Interviewer: The target is putative chloroplastic plastid-lipid-associated protein 11 from Triticinae: MASGNKVKVTVVPNQIARGLETQSAPSRLADIVSCIDALAASAPDADTVSDAAKLSGTWRLLWTTEQEQLFIVRNAPTFRTAAGDVLQVIDVPGGSLNNVITFPPSGAFVVNGSIEIQPPQRVNFRFTRAMLKGGNWEVPFPPFGKGWFDTVYLDDEIRVAKDIRGDYLVVERAPYSWNG

The starting design is a 75-residue minibinder: DEEEEEREAFLDEFRDRVREVLDRSSPDDEDERDEILAFALIAVIFVDFSTEPVSPAERRAFLEEVIARLEAVLL

Here is the predicted structure of the unmutated complex.
């Protein structure tokens, strides 16, 4: 059945701009979605969330259907900026999830949240704080939003999720740790 | 496409509001001002990110809170 390696080979490299190519090529989008759905169907009861050490880490975006991420990629040059890595930092022992969009060299949008693990595959979350940071400034944003995602596949390198909005997320374990 | 037009109008309004705050503040560095504007626009887009859908009223309230926080920090 489809494995994390097959999903990784099918998904374009982790640059956020490659998501726009997927959206512009309906057959590639359908292929990726079909691969993810087959992966989910092959082990719908797999416990992907109880191993705290495996779920925890800095995860870097490879591919998504979320329109907000695609909008950022499409419009970054117009904003005179370029998004860097898009990260999801999970700390299961600490009960936290932080969504991060980096804007090199020193900018970031950081959304802090709390999580609740609901085996076999669900992570519930609630955002508690957000901060927009530049080189010499920070602006706190109000906390917003709660939701969940189901982790339909997890290995040491790849995590695949489907969320409450029906969107897909494919992430790889980053070659570095985000520390804030 | 109606969704795209609505999103663009919201972003245009937000951009204009942030620019007004920046014009009233003292940052002399044009690149810093553009960076803040770009990041603020991106942050507003994230109100719908991976979460339960928000109502138009909730989206409006979020925008006003962000503007108020920018004013408090920059002015």
């Amino acid at each position: 059945m489809a494995s994390g390696n097959k999903v990784k080979v099918t998904v374009v490299p982790n640059q956020i701009a490659r998501g726009l190519e997927t959206q512009s090529a309906p057959s590639r989008l359908a292929d990726i979605v079909s691969c993810i759905d087959a992966l989910a169907a092959s082990a719908p009861d797999a416990d992907t969330v109880s191993d705290a050490a495996k779920l925890s880490g800095t995860w870097r975006l490879l591919w998504t259907t979320e329109q907000e991420q695609l909008f950022i990629v499409r419009n970054a040059p117009t904003f005179r900026t370029a998004a860097g890595d898009v990260l999801q930092v999970i700390d299961v022992p600490g009960g936290s999830l932080n969504n991060v969009i980096t804007f090199p060299p020193s900018g970031a949008f950081v959304v802090n949240g709390s999580i609740e693990i609901q085996p076999p595959q669900r992570v519930n979350f609630r955002f508690t704080r957000a901060m927009l940071k530049g080189g010499n400034w920070e602006v706190p944003f109000p906390p917003f939003g709660k939701g969940w995602f189901d982790t339909v596949y997890l290995d040491d390198e790849i995590r695949v999720a489907k969320d409450i909005r029906g969107d897909y997320l494919v992430v790889e374990r980053a070659p570095y740790s985000w520390n804030g | 496409d109606e969704e795209e037009e609505e999103r663009e109008a919201f972003l245009d309004e937000f951009r204009d509001r942030v620019r007004e705050v920046l014009d009233r503040s003292s940052p002399d560095d044009e690149d810093e001002r553009d960076e803040i504007l770009a990041f603020a626009l991106i942050a507003v887009i994230f109100v719908d990110f991976s979460t339960e859908p928000v109502s138009p009223a909730e989206r409006r309230a979020f925008l006003e809170e962000v503007i108020a926080r920018l004013e408090a920090v920059l002015l």

What is the site like?

Designer: The target offers nonpolar strand residues such as Phe103, Phe109 and Phe141, with helices and loops contributing Trp137 and charged groups such as Glu68, Arg80 and Arg165. All structures and binding effects here are predicted, not measured.

Interviewer: What does aspartate 34 to tyrosine do in the binder's second helix?

Designer: The starting design, our first parent, has no reliable placement on the target, so its contacts are unknown. The swap is predicted to be neutral, and placement stays uncertain.

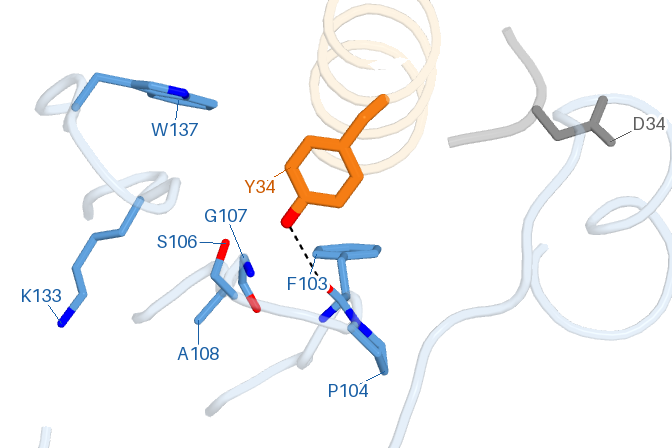
Aspartate 34 to tyrosine near target Phe103 and Trp137, with the old binder overlaid on the new pose: old side chain gray, new orange, target residues blue. Each close-up shows one of several predicted models, with close polar atoms joined by dashes; the discussion ignores those that don't recur across predictions.

Interviewer: And leucine 41 to aspartate with arginine 69 to glycine, in the second and third helices?

Designer: Predicted binding is about the same, still without a trustworthy pose.

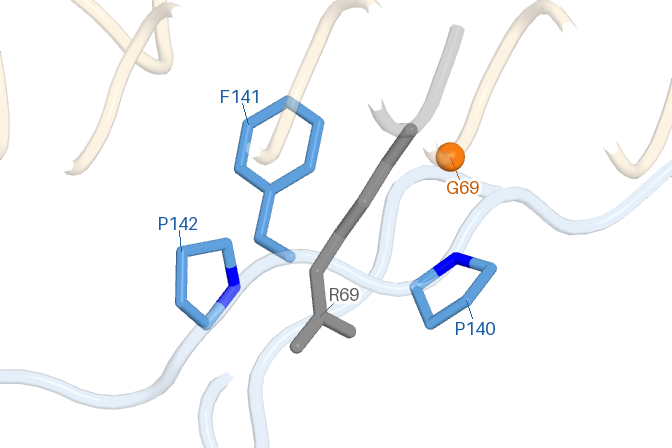
Arginine 69 to glycine, with target Pro140, Phe141 and Pro142.

Interviewer: Isoleucine 36 to glycine, in the second helix?

Designer: Predicted affinity falls. Glycine may destabilize the helix, but there are no dependable contacts to explain the result.

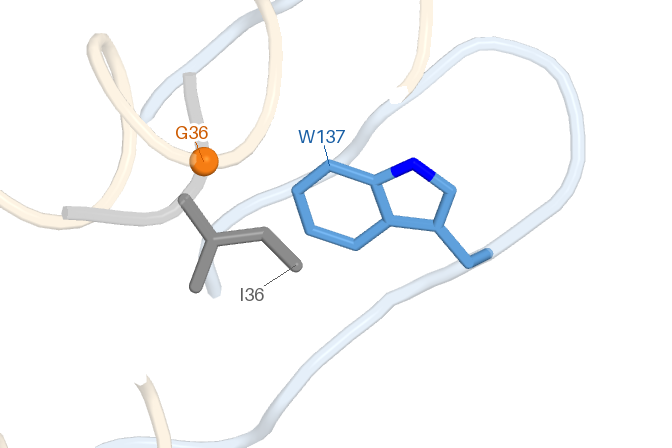
Isoleucine 36 to glycine, with target Trp137.

Interviewer: What about phenylalanine 39 to tyrosine in that helix, plus valine 66 to isoleucine in the third?

Designer: The variant scores about level with the parent, its placement unresolved.

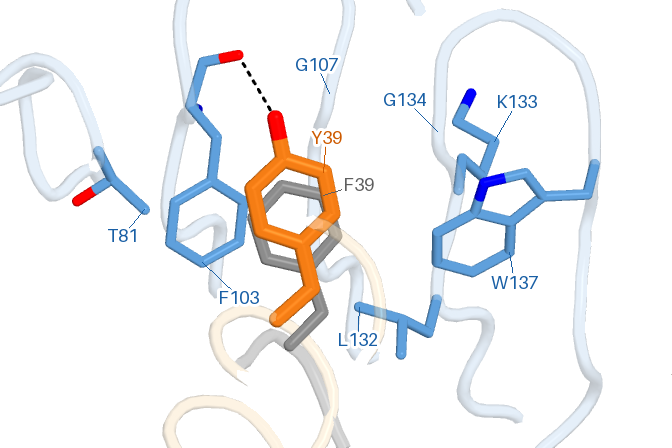
Phenylalanine 39 to tyrosine, with target Phe103, Leu132 and Trp137.

Interviewer: Suppose aspartate 34 to tyrosine comes with alanine 43 to leucine, along the same helix?

Designer: The pair is predicted to be neutral. The added bulk brings no clear pose.

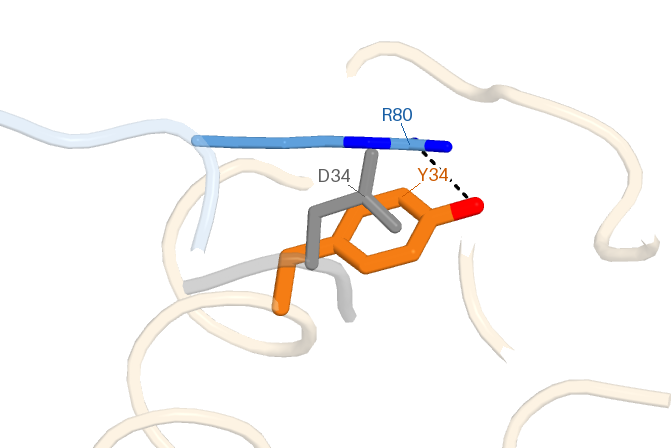
Aspartate 34 to tyrosine, with target Arg80.

Interviewer: Leucine 41 to asparagine, with leucine 70 to tyrosine in the third helix?

Designer: Predicted binding is weaker, so the starting design remains the parent. Losing the leucines might disturb packing between helices, though the pose is too uncertain to interpret.

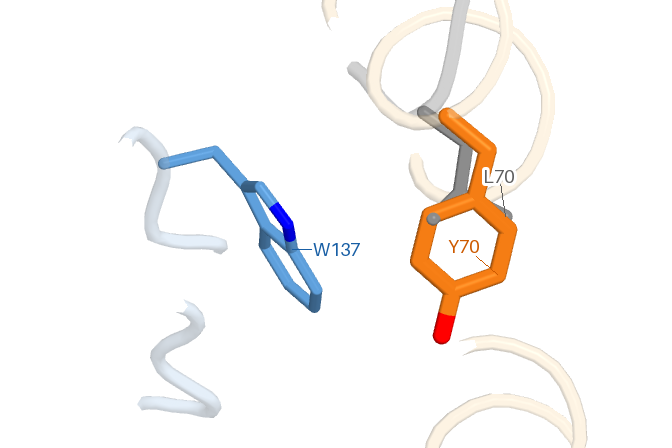
Leucine 70 to tyrosine near target Trp137, with the old binder overlaid on the new pose.

Interviewer: How about arginine 69 to asparagine, alone?

Designer: Predicted affinity rises, and this becomes the parent. A credible pose appears, with binder Asn69 resting against target Pro140 and hydrogen-bonding to its backbone. The short amide probably suits that spot. Simply removing arginine may be insufficient, since glycine brought no gain, albeit alongside another swap.

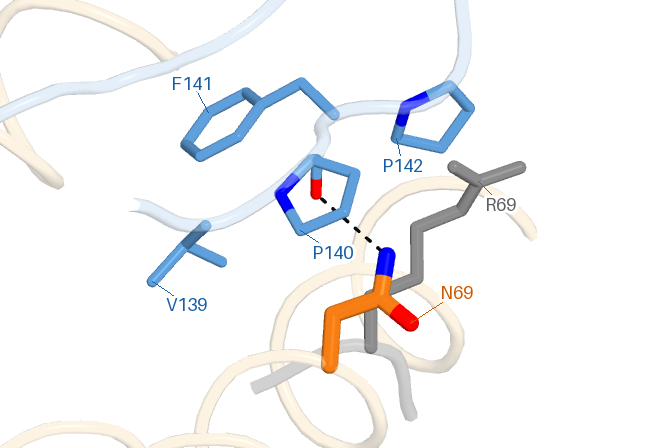
Arginine 69 to asparagine, with target Val139, Pro140 and Phe141.

Interviewer: Phenylalanine 39 to methionine, with threonine 51 to isoleucine in the loop after the second helix?

Designer: Binder Phe39 touches target Phe103, Leu132 and Trp137. Binder Thr51 meets target Phe127 and Gly145, and its backbone hydrogen-bonds to Arg165. With both swaps, predicted binding is much stronger, and they carry forward.

Methionine keeps the same partners, while isoleucine shifts to target Phe144. Elsewhere, binder Val44 gains target Phe141, though some other contacts disappear. A flexible methionine and a greasier loop may fit this aromatic surface better, but their contributions can't be separated.

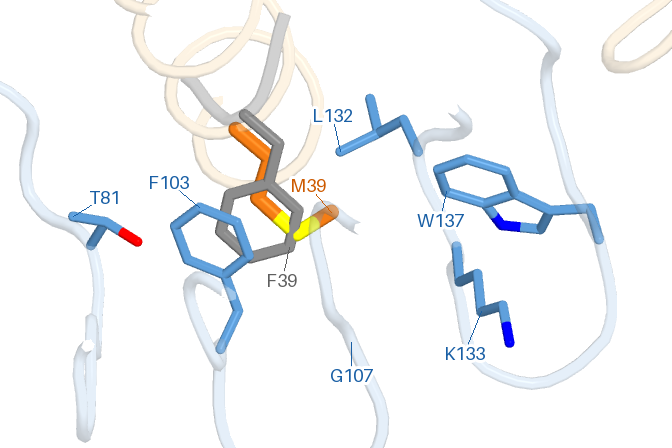
Phenylalanine 39 to methionine, with target Phe103, Leu132 and Trp137.

Interviewer: In the second helix, isoleucine 36 to aspartate with valine 47 to leucine?

Designer: The isoleucine lies against target Trp137, the valine against Phe109 and Phe144. Predicted affinity hardly moves, so the parent stays. Aspartate still meets Trp137, and leucine reaches target Phe109, Val111 and Phe141, while binder Val44 loses Phe141. Packing seems merely redistributed.

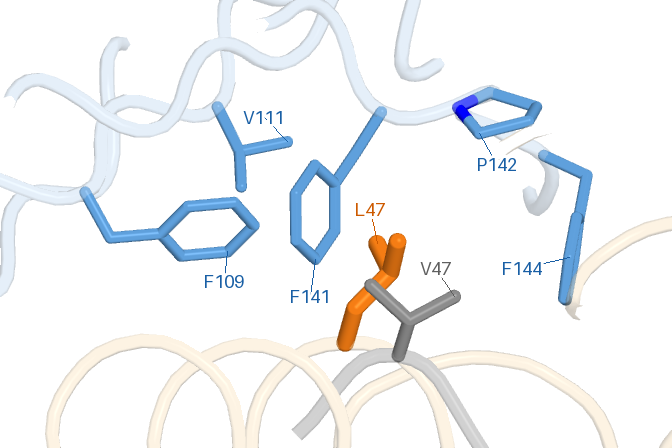
Valine 47 to leucine, with target Phe109, Val111, Phe141 and Phe144.

Interviewer: What of phenylalanine 49 to serine in the loop, with leucine 70 to phenylalanine?

Designer: Binder Phe49 contacts target Gln67 and Glu68, and the leucine contacts target Val139. The pair is predicted to be beneficial and is kept. Serine stays against Glu68, and its backbone hydrogen-bonds to target Arg165. The new phenylalanine spans target Leu132, Val139 and Phe141. Plausibly, a ring suits that nonpolar patch better than the polar one, though neither swap is isolated.

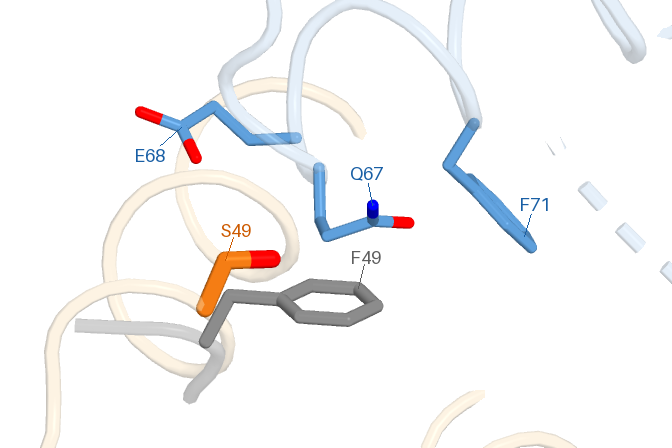
Phenylalanine 49 to serine, with target Gln67, Glu68 and Phe71.

Interviewer: Leucine 11 to lysine in the first helix, with leucine 74 to valine in the third?

Designer: These leucines touch target Phe71 and Trp137, respectively. The variant scores below the parent and is dropped. Lysine only grazes target Glu68, and valine finds no lasting partner. Lost nonpolar packing at either position could be responsible.

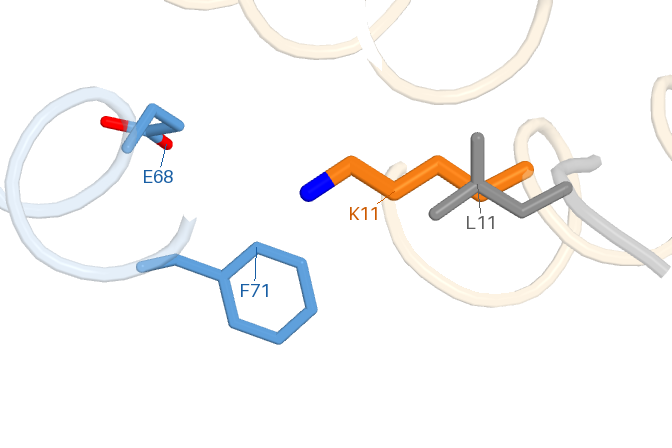
Leucine 11 to lysine, with target Glu68 and Phe71.

Interviewer: Phenylalanine 46 to valine, in the second helix?

Designer: The ring sits against target Asn99, Ile101, Phe109 and Val111. Shrinking it is predicted to be harmless, though the parent stays. Valine retains only Phe109, suggesting that the ring's wider reach is dispensable.

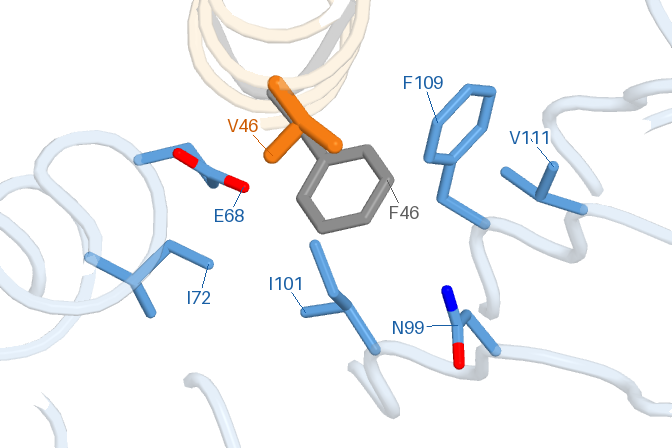
Phenylalanine 46 to valine, with target Asn99, Ile101, Phe109 and Val111.

Interviewer: And alanine 43 to serine, a turn away?

Designer: Alanine nestles against target Phe109 and Phe141. Predicted binding is essentially unchanged, and the swap isn't kept. Serine touches both rings, probably being small enough to fit.

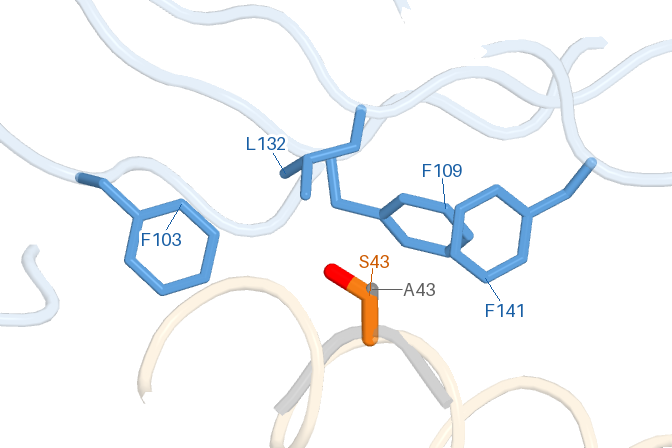
Alanine 43 to serine, with target Phe109 and Phe141.

Interviewer: Phenylalanine 46 to isoleucine, with phenylalanine 62 to alanine in the third helix?

Designer: Binder Phe46 has the strand contacts just described, and binder Phe62 leans on target Phe141 and Pro142. The pair is predicted to be neutral, leaving the parent in place. Isoleucine meets target Glu68, Ile72, Ile101 and Phe109, while alanine only brushes Pro142 and Phe144. The contacts don't explain why losing both rings costs so little.

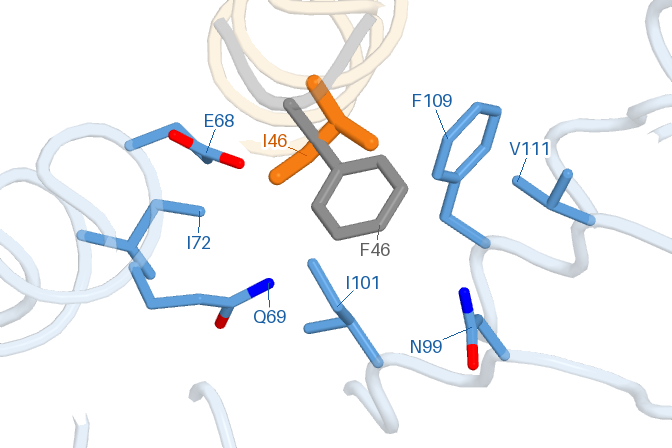
Phenylalanine 46 to isoleucine, with target Glu68, Ile72, Ile101 and Phe109.

Interviewer: Alanine 38 to serine in the second helix, with valine 66 to threonine in the third?

Designer: Alanine touches target Thr81, and valine touches Phe141 and Pro142. This variant scores above the parent and replaces it. Serine contacts target Phe79, Arg80 and Thr81, hydrogen-bonding to the Arg80 backbone, while threonine keeps Phe141. Binder Arg7 gains a salt bridge to target Glu68, although binder Ser49 and Leu74 lose their earlier partners. The new polar bonds may explain the gain, but neither swap can take sole credit.

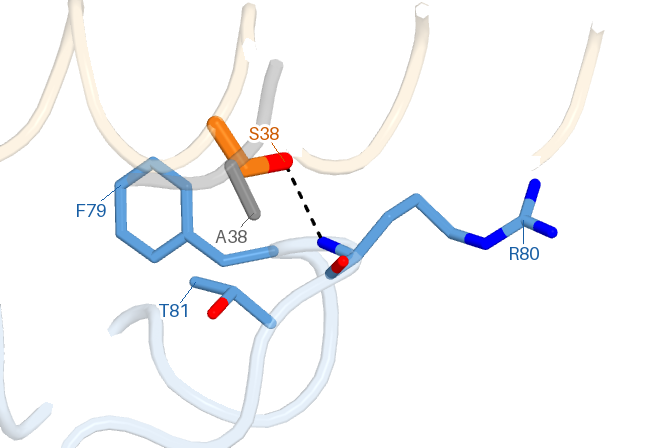
Alanine 38 to serine, with target Phe79, Arg80 and Thr81.

Interviewer: Which design comes out best overall?

Designer: That variant, with a confidently modelled interface and far stronger predicted binding than the start. It carries Ser38, Met39, Ser49, Ile51, Thr66, Asn69 and Phe70: DEEEEEREAFLDEFRDRVREVLDRSSPDDEDERDEILSMALIAVIFVDSSIEPVSPAERRAFLEETIANFEAVLL

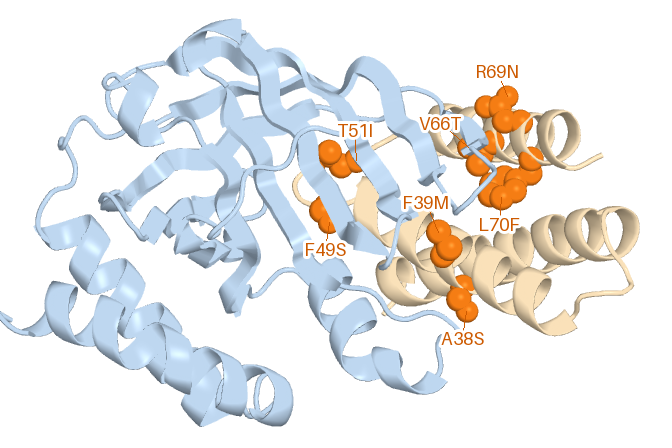
The final complex, target pale blue and binder pale orange, with side chains changed from the start as orange spheres.

Interviewer: So what does this target want from a binder?

Designer: The predictions favor a nonpolar face on the second helix, with binder Met39, Ile42, Phe46 and Val47 covering the region around target Phe103, Phe109 and Trp137. Binder Ile51 and Phe70 add packing on target Phe144 and Phe141. Position 46 tolerates smaller branched side chains, and position 43 accepts serine.

Around that face, they favor short polar side chains that reach the target's backbone: binder Asn69 to target Pro140, the only gain traced to a single swap, and binder Ser38 to target Arg80. In the final model, binder Ser49 also hydrogen-bonds to target Glu66, while binder Asp31 and Asp34 form salt bridges with Arg80.

They disfavor glycine at binder position 36, asparagine 41 combined with tyrosine 70, and lysine 11 combined with valine 74, all of which give up leucine or isoleucine in a helix.